# Side-chain changes at an antibody interface with Death on curing protein

The target is the Death on curing protein from Stappia, or possibly one domain of it. An antibody Fv is modelled against a largely helical site on its surface.

Target sequence: MAEPFWLTVADIDLIVRKVGINYPGHFIEAYPQKRNDLEAAVHRPWHKCMYGGEQDLTVLAADYIYAIGKAHAFSDGNKRVAFLAAKAFLELNYLRLTEPEEGFFAQPIKDLMANEIDTARLAALLAANVAWIDDDEH

Starting Fv: VH: QVELVQSGAEVKKPGESLKISCKGSGYTFTDFDIGWVRQAPGKGLEWMGEINPGDGSTEYSPSFQGQVTISADKSISTAYLQWSSLKASDTAMYYCARTGPYGSLFDYWGQGTLVTVSS VL: DIALTQPASVSGSPGQSITISCTGTSSDVLNSDYLSWYQQHPGKAPKLMIYEVSERVSGVSNRFSGSKSGNTASLTISGLQAEDEADYYCSSYDFSRKIAVFGGGTKLTVL

Backbone model:
């Protein structure tokens, strides 16, 4: 089984800029004192794979959501950035995540941040909503 | 299986030079950093520094900066720790250990190299 | 500078639970939840047990658990067994200075 392709901190920075562009006049600031937390968060799924033995892409994607959301590295939009990171990770690994309806993952992610569900439960919801990307589309 | 094999024990005198080695196998050597950890007899673990074998970049503990040189030869999957002039206080067990490039989490360790420095 | 303080020793009886503490001298070390635990038996190399405060390395018994509260991390070993007798080290990493640190170590004796 080939190792997953991983996000970088630079990829998160690009996601943050893209979110700000989509809402003109709206600016998401990174907290400088949270930079170490963001670094740790972005690399947590790599550790879960390499040290924890996790190979399921949807479990790793759920871990991106949890880690980035909990890091709270930005002035606003932390859960949205976390979700977009997971979506980007899945796409980098040839899986397209499609919400059944707009905002479908908002409540599950909120519940995850409150520890009302775990990453395994969120991973199951992600797995039900992914499809392999055709080589022609990639 | 991931394995780190270190060079054998050394008995040296103060002022002598020394280079010990750590050969990695069972993984892509340049994908991981190699760290060096000292343990003086009966004492705890001390992080000395580490190297990225892919680009040769190094980081040193402030306590060891300028006192040792960490290097690697990626063509033979080997990292090195070397002294230009040993001191009696360098008597210790020296471990190499593998870590991912994102911080220091040492998942595989060598067997250790005992270095004894005495008159 | 960054330092991690551990008790020199702890002890427990078989079947009981024990906790080993690890306290940072600066809150910067424990702010990132980037704390790990290593086990070292006499004459052996250390073994990574716990990473990122509470995550077990694959194959490590669920009798080992990690937690953090404030500037203190804890390793808890439940159902204590004779083979748990070893030295235990916490470790952390400062991403801005790119340095790692080990705690002073704790000797666990199983009575």
């Amino acid at each position: 089984m080939a190792e997953p392709f991983w996000l970088t901190v630079a990829d998160i920075d690009l996601i943050v800029r893209k979110v700000g562009i989509n809402y003109p006049g709206h600016f998401i600031e990174a907290y400088p004192q949270k930079r170490n937390d963001l670094e740790a968060a972005v690399h947590r799924p790599w550790h879960k794979c390499m040290y924890g033995g996790e190979q399921d892409l949807t479990v790793l994607a759920a871990d991106y959501i949890y880690a980035i959301g909990k890091a709270h590295a930005f002035s606003d939009g932390n859960k949205r950035v976390a979700f977009l990171a997971a979506k980007a990770f899945l796409e980098l690994n040839y899986l397209r995540l499609t919400e059944p309806e707009e905002g479908f993952f908002a409540q599950p992610i909120k519940d995850l941040m409150a520890n009302e569900i775990d990453t395994a439960r969120l991973a199951a919801l992600l797995a039900a909503n992914v499809a392999w990307i055709d080589d022609d589309e990639h | 299986q991931v394995e780190l094999v270190q060079s054998g024990a050394e008995v040296k005198k103060p002022g002598e030079s020394l280079k010990i080695s750590c050969k990695g196998s069972g993984y892509t050597f340049t994908d991981f950093d190699i760290g060096w950890v000292r343990q003086a007899p009966g004492k705890g673990l001390e992080w000395m520094g580490e190297i990225n074998p892919g680009d040769g970049s190094t980081e040193y503990s402030p306590s060891f900066q300028g006192q040792v040189t960490i290097s690697a030869d990626k063509s033979i999957s080997t990292a090195y720790l070397q002294w230009s002039s040993l001191k009696a206080s360098d008597t210790a067990m020296y471990y190499c250990a593998r870590t991912g490039p994102y911080g220091s989490l040492f998942d595989y360790w060598g067997q250790g190299t005992l270095v004894t420095v005495s008159s | 500078d960054i330092a991690l303080t551990q008790p020199a020793s702890v002890s427990g009886s078989p079947g009981q639970s024990i906790t080993i503490s690890c306290t940072g001298t600066s809150s910067d070390v424990l702010n990132s939840d980037y704390l790990s635990w290593y086990q070292q038996h006499p004459g052996k190399a250390p073994k990574l047990m716990i990473y990122e405060v509470s995550e077990r390395v694959s194959g490590v018994s669920n009798r080992f658990s990690g937690s953090k509260s404030g500037n203190t991390a804890s390793l808890t070993i439940s159902g204590l067994q004779a083979e748990d007798e070893a030295d235990y080290y916490c470790s952390s990493y400062d991403f801005s200075r790119k340095i790692a640190v080990f705690g002073g170590g704790t000797k666990l004796t199983v009575l």

Numbering runs sequentially along each chain, not by an antibody scheme. The site includes target Asn36, Ala40 and Arg44 and the rings of His43, Trp46, His47 and Tyr51. All structures are predictions, and the binding outcomes are computed from them rather than measured. Each candidate is compared with its parent, the best design so far.

## Around target His47 and Asn36

The first candidate carries heavy-chain Leu105Lys + light-chain Glu52Arg + light-chain Arg56Gly. In the parent, the leucine rests on target His47 and Tyr51, the glutamate pairs with target Arg44 and hydrogen-bonds to His47, and the arginine grazes target Gly52. The candidate ends up with far weaker predicted binding. It cannot be placed reliably, but charge in a packing position and repulsion from target Arg44 are plausible causes.

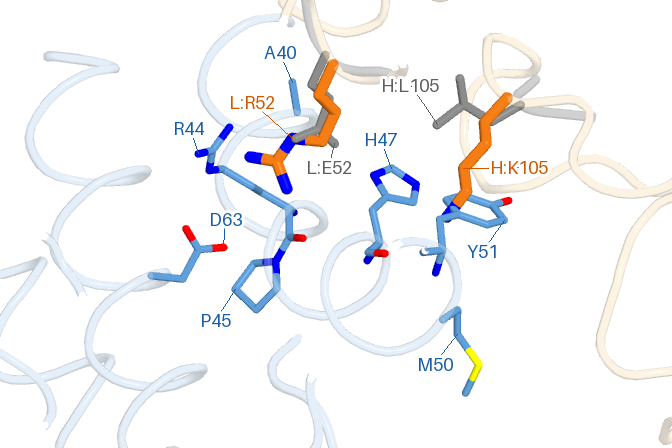
Heavy-chain Leu105Lys + light-chain Glu52Arg are overlaid on the parent's pose near target Arg44, His47 and Tyr51, with old side chains gray, new ones orange and target residues blue. Here and below, any dashes link polar atoms that lie close in one sampled model; the text counts only contacts that most of the models share.

Light-chain Ser96Gln replaces a serine that just reaches target Asn36. The prediction is that binding stays about flat, and the parent is retained. The glutamine meets target Arg35 and its backbone hydrogen-bonds to Asn36, but these contacts apparently add little.

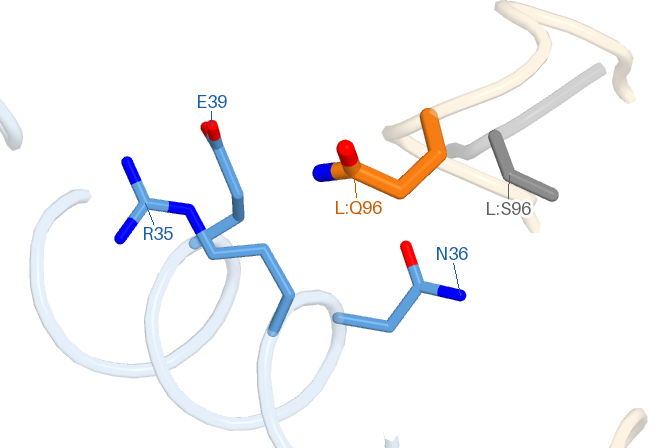
Light-chain Ser96Gln is shown with target Arg35, Asn36 and Glu39.

Heavy-chain Leu105Tyr + light-chain Tyr34Phe alters two neighbours of target His47, the second of which also touches target Ala40. Compared with the parent, the candidate shows a loss of predicted affinity. Its pose is uncertain, and either the added bulk or the missing hydroxyl could be responsible.

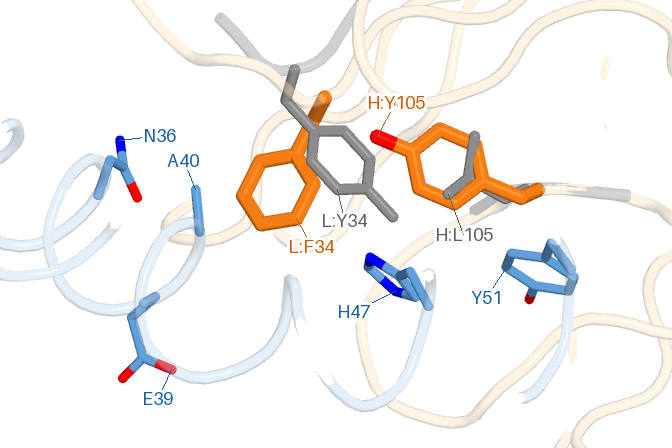
Heavy-chain Leu105Tyr + light-chain Tyr34Phe appear beside target Ala40, His47 and Tyr51.

Light-chain Tyr34Leu removes the ring lying against target Ala40 and His47. Given this mutation, the candidate is expected to fall far short of the parent. No dependable pose emerges, though the result suggests that a purely aliphatic side chain suits this partly polar surface poorly.

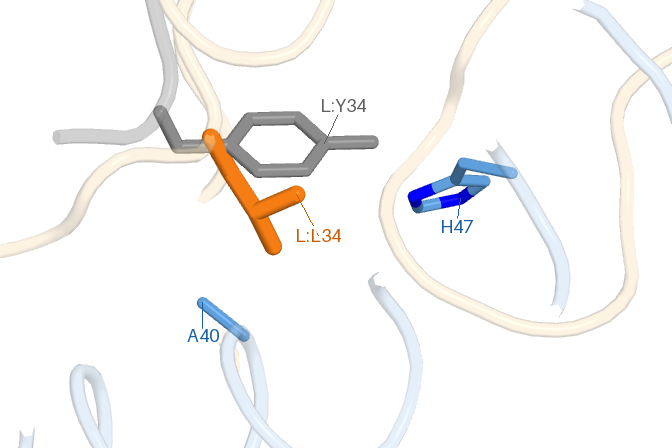
Light-chain Tyr34Leu is shown with target Ala40 and His47.

Next comes heavy-chain Gly100Ala + light-chain Asp33Arg + light-chain Tyr34Phe. The glycine backbone hydrogen-bonds to target Tyr51, the aspartate has no persistent partner, and the tyrosine contacts target Ala40 and His47. Modelled binding ends up much worse. The geometry is unresolved, so a disturbed glycine backbone, the charge reversal and the lost hydroxyl all remain possible causes.

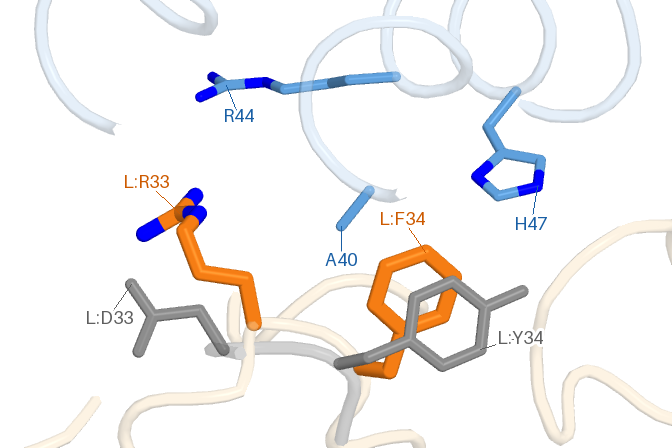
Light-chain Asp33Arg + Tyr34Phe appear near target Ala40, Arg44 and His47.

## The heavy-chain loop at target Tyr51

Heavy-chain Leu105Trp changes only the leucine that lies against target His47 and Tyr51 and hydrogen-bonds to the latter through its backbone. The computed call is that binding is sharply down. The complex cannot be modelled with confidence, and the indole is probably too large for the space.

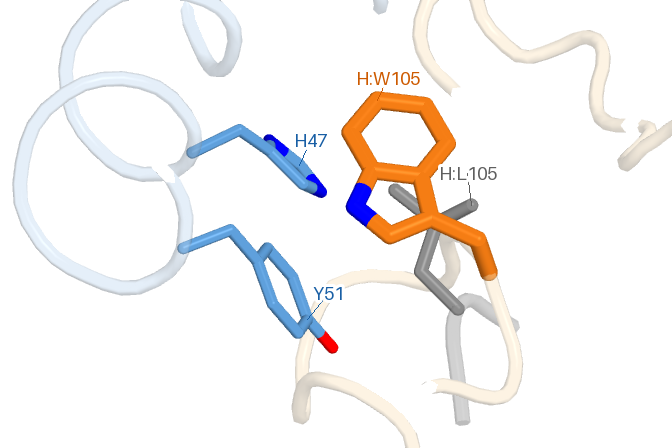
Heavy-chain Leu105Trp is shown with target His47 and Tyr51.

Heavy-chain Leu105Ile changes the same leucine beside the same two target rings. Relative to the parent, the candidate gains predicted affinity and becomes the new parent. Isoleucine preserves the packing and the backbone bond. Heavy-chain Tyr102 gains contact with target Glu39 while leaving Trp46, light-chain Tyr34 hydrogen-bonds to the target Ala40 backbone, and light-chain Glu55 loses its salt bridge to target Arg44. Moving the branch point at constant size may let the surrounding loops settle more favorably.

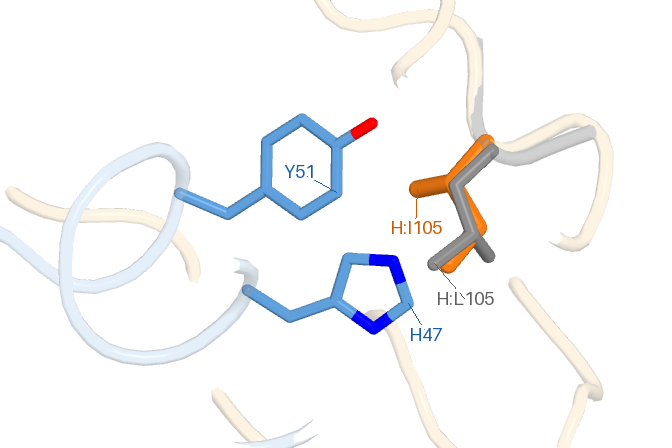
Heavy-chain Leu105Ile is shown with target His47 and Tyr51.

In heavy-chain Tyr102Arg + heavy-chain Ile105Val + light-chain Ser58Arg, the outgoing tyrosine spans target Asn36, Glu39, Ala40, His43 and His47. The isoleucine touches target His47 and Tyr51, and the serine target Tyr51 and Gly52. This candidate is expected to bind less well than the parent. Heavy-chain Arg102 retains only target His43 and the valine loses target His47, which probably outweighs added contacts such as light-chain Arg58 against target Gly53.

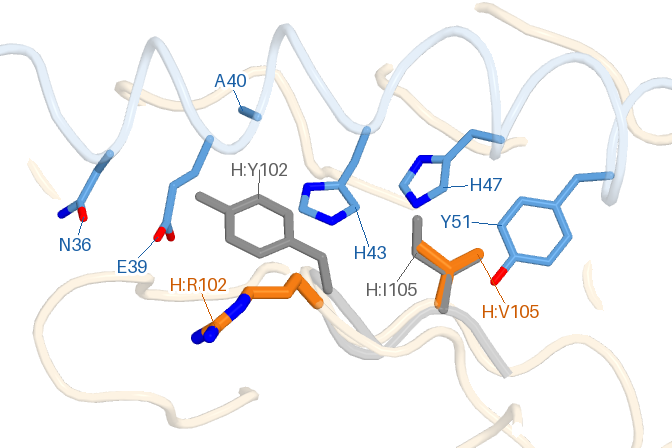
Heavy-chain Tyr102Arg + Ile105Val appear with target Glu39, His43, His47 and Tyr51.

Heavy-chain Ile105Glu + heavy-chain Asp107Arg + light-chain Arg56Trp replaces two residues pressed against target Tyr51 and an arginine that brushes it and Gly52. Predicted binding ends up far poorer. There is no trustworthy pose to inspect, but burying a carboxylate in place of isoleucine would likely be costly.

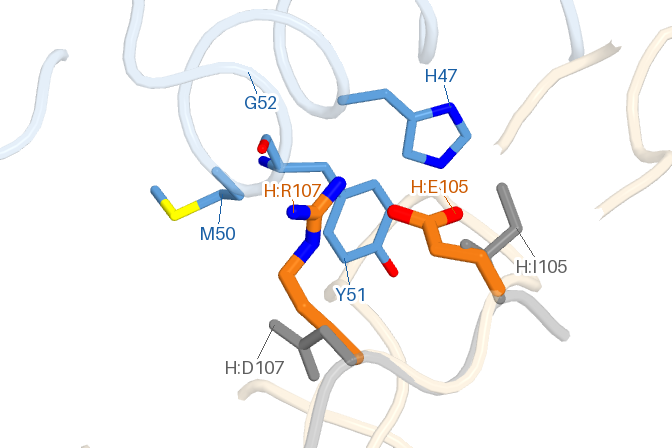
Heavy-chain Ile105Glu + Asp107Arg are overlaid on the parent's pose near target His47, Met50 and Tyr51.

Heavy-chain Ile105Lys + light-chain Phe95Pro + light-chain Ser96Leu changes the isoleucine on target His47 and Tyr51, along with a firm and a glancing contact to target Asn36. The prediction has binding steeply down. The new contacts are unknown, and buried charge, a lost ring or a loop distorted by proline could each contribute.

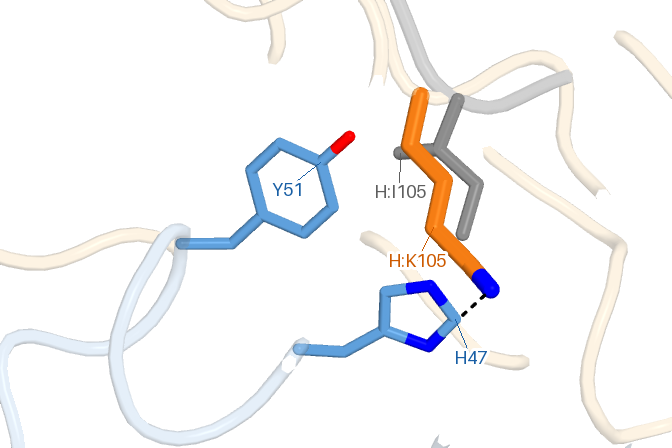
Heavy-chain Ile105Lys is shown with target His47 and Tyr51.

## The light chain along target Arg44 and Lys48

Light-chain Asn31Arg + Tyr51Phe + Glu52Ser replaces an asparagine without a stable contact, a framework tyrosine on target His47, Tyr51 and Gly52, and the glutamate bonded to target Arg44 and His47. Given these mutations, the candidate is expected to surpass the parent, and all three are carried forward. The arginine forms a salt bridge with target Asp37 and hydrogen-bonds to the Gln33 backbone, the phenylalanine adds contact with target Lys48, and the serine hardly reaches the target. Light-chain Glu55 now pairs with target Arg44 and Lys48. The new ion pairs may more than replace the lost one, although no single mutation can be credited.

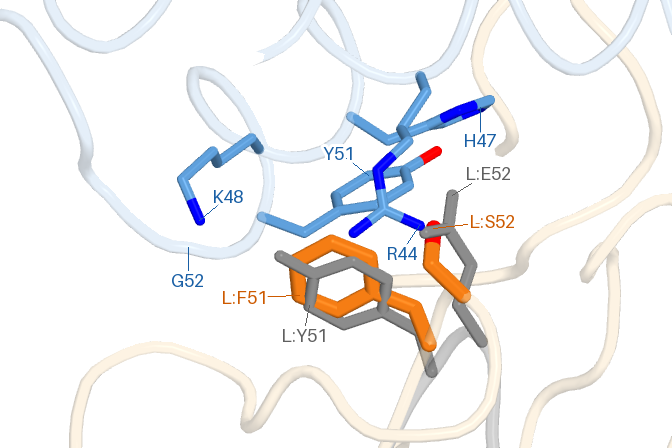
Light-chain Tyr51Phe + Glu52Ser appear with target Arg44, His47, Lys48 and Tyr51.

Light-chain Glu55Tyr exchanges the glutamate that bridges target Arg44 and Lys48. The candidate ends up binding far worse in the prediction. Tyrosine touches both residues and hydrogen-bonds to target Arg44, while light-chain Arg31 and Phe95 lose packing against target Asp37 and Asn36, respectively. A neutral ring apparently cannot replace a negative charge beside this basic pair.

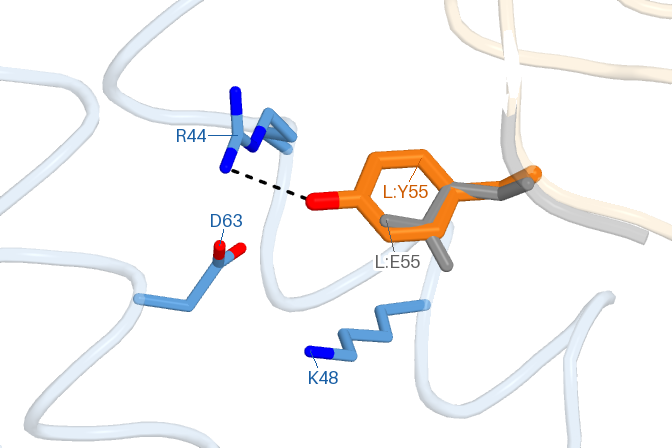
Light-chain Glu55Tyr is shown with target Arg44, Lys48 and Asp63.

Heavy-chain Pro101Lys + light-chain Arg31Gln + light-chain Phe51Trp alters the proline on target Trp46, the arginine paired with target Asp37, and the ring against target His47, Lys48, Tyr51 and Gly52. The computed call is a large drop in binding. With the placement uncertain, a looser loop, a lost salt bridge and crowding cannot be told apart.

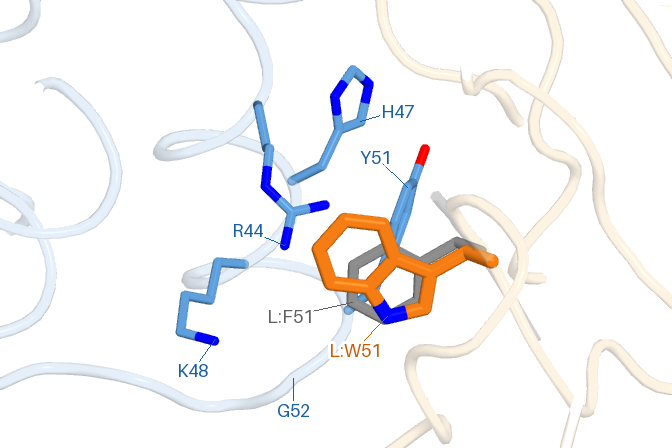
Light-chain Phe51Trp is shown with target His47, Lys48, Tyr51 and Gly52.

Light-chain Tyr34Gln + Ser52Tyr replaces a tyrosine that contacts target Ala40 and hydrogen-bonds to His47, and a serine that skims target Arg44 and His47. Against the parent, the candidate shows a gain in predicted affinity, and both mutations are kept. Light-chain Tyr52 lies against target Arg44 and His47 and hydrogen-bonds to the histidine, while the glutamine only grazes target Ala40. Light-chain Leu48 reaches target Tyr51 and light-chain Phe95 gains a backbone bond to target Asn36. Heavy-chain Tyr102 and light-chain Asp33 lose their bonds to target His47 and Arg44, respectively. The new tyrosine plausibly takes over from the old one, a compensation that light-chain Tyr34Leu lacks, though glutamine's polarity may also help.

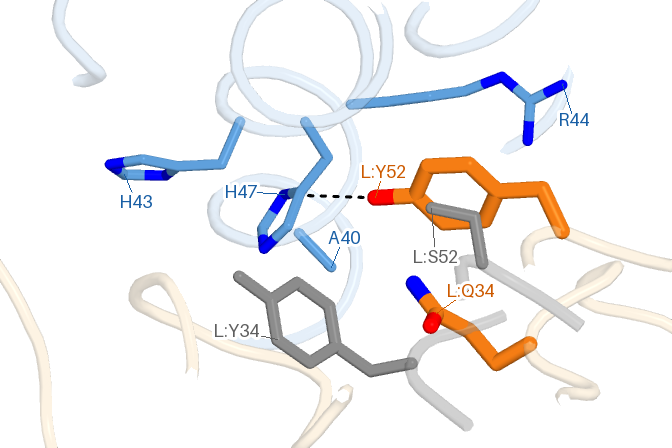
Light-chain Tyr34Gln + Ser52Tyr appear with target Ala40, His43, Arg44 and His47.

## The base of the heavy-chain loop

Heavy-chain Arg98Ile replaces an arginine in marginal contact with target Tyr51. The candidate is expected to fall well below the parent in binding. Isoleucine makes no lasting target contact, and the contacts do not explain so large a loss. The arginine may support the shape of CDR-H3.

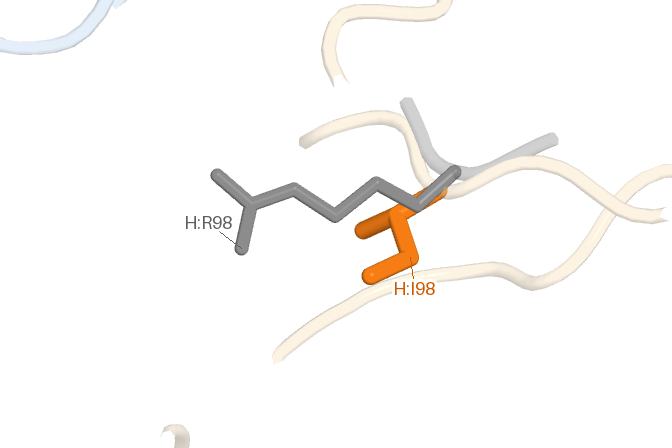
Heavy-chain Arg98Ile is shown with no target residue near enough to draw.

## The interface as a whole

The best design carries heavy-chain Leu105Ile with light-chain Asn31Arg + Tyr34Gln + Tyr51Phe + Glu52Tyr. Its predicted binding is far better than that of the start, and its interface is modelled with confidence.

Final Fv: VH: QVELVQSGAEVKKPGESLKISCKGSGYTFTDFDIGWVRQAPGKGLEWMGEINPGDGSTEYSPSFQGQVTISADKSISTAYLQWSSLKASDTAMYYCARTGPYGSIFDYWGQGTLVTVSS VL: DIALTQPASVSGSPGQSITISCTGTSSDVLRSDQLSWYQQHPGKAPKLMIFYVSERVSGVSNRFSGSKSGNTASLTISGLQAEDEADYYCSSYDFSRKIAVFGGGTKLTVL

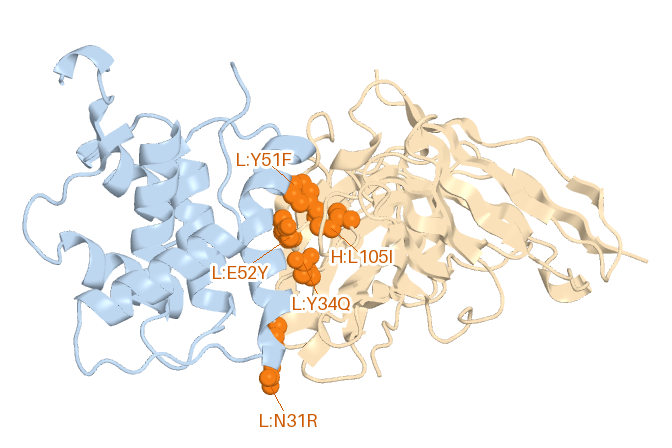
The final complex shows the target in pale blue and the binder in pale orange, with side chains that differ from the start as orange spheres.

The predictions favor a close fit around target His47 and Tyr51: a medium-sized aliphatic residue, preferably isoleucine, at heavy-chain 105, and phenylalanine and tyrosine at light-chain 51 and 52, both introduced alongside other mutations. The backbones of heavy-chain Gly100 and Ile105 and light-chain Ser58 hydrogen-bond to target Tyr51. Heavy-chain Phe32, Pro101 and Tyr102 and light-chain Phe95 supply rings that cover the target from Asn36 to Trp46.

Acidic side chains suit the target's basic residues, with light-chain Glu55 facing target Lys48 and light-chain Asp33 facing target Lys70. Light-chain Arg31 is retained, but its salt bridge is not among the final contacts.

The predictions disfavor tryptophan at heavy-chain 105, trading the charge at light-chain 55 for a ring, exchanging light-chain Tyr34 for leucine alone, and replacing heavy-chain Arg98 with isoleucine. Charge at heavy-chain 105 also appears best avoided, although it is tested only in combination.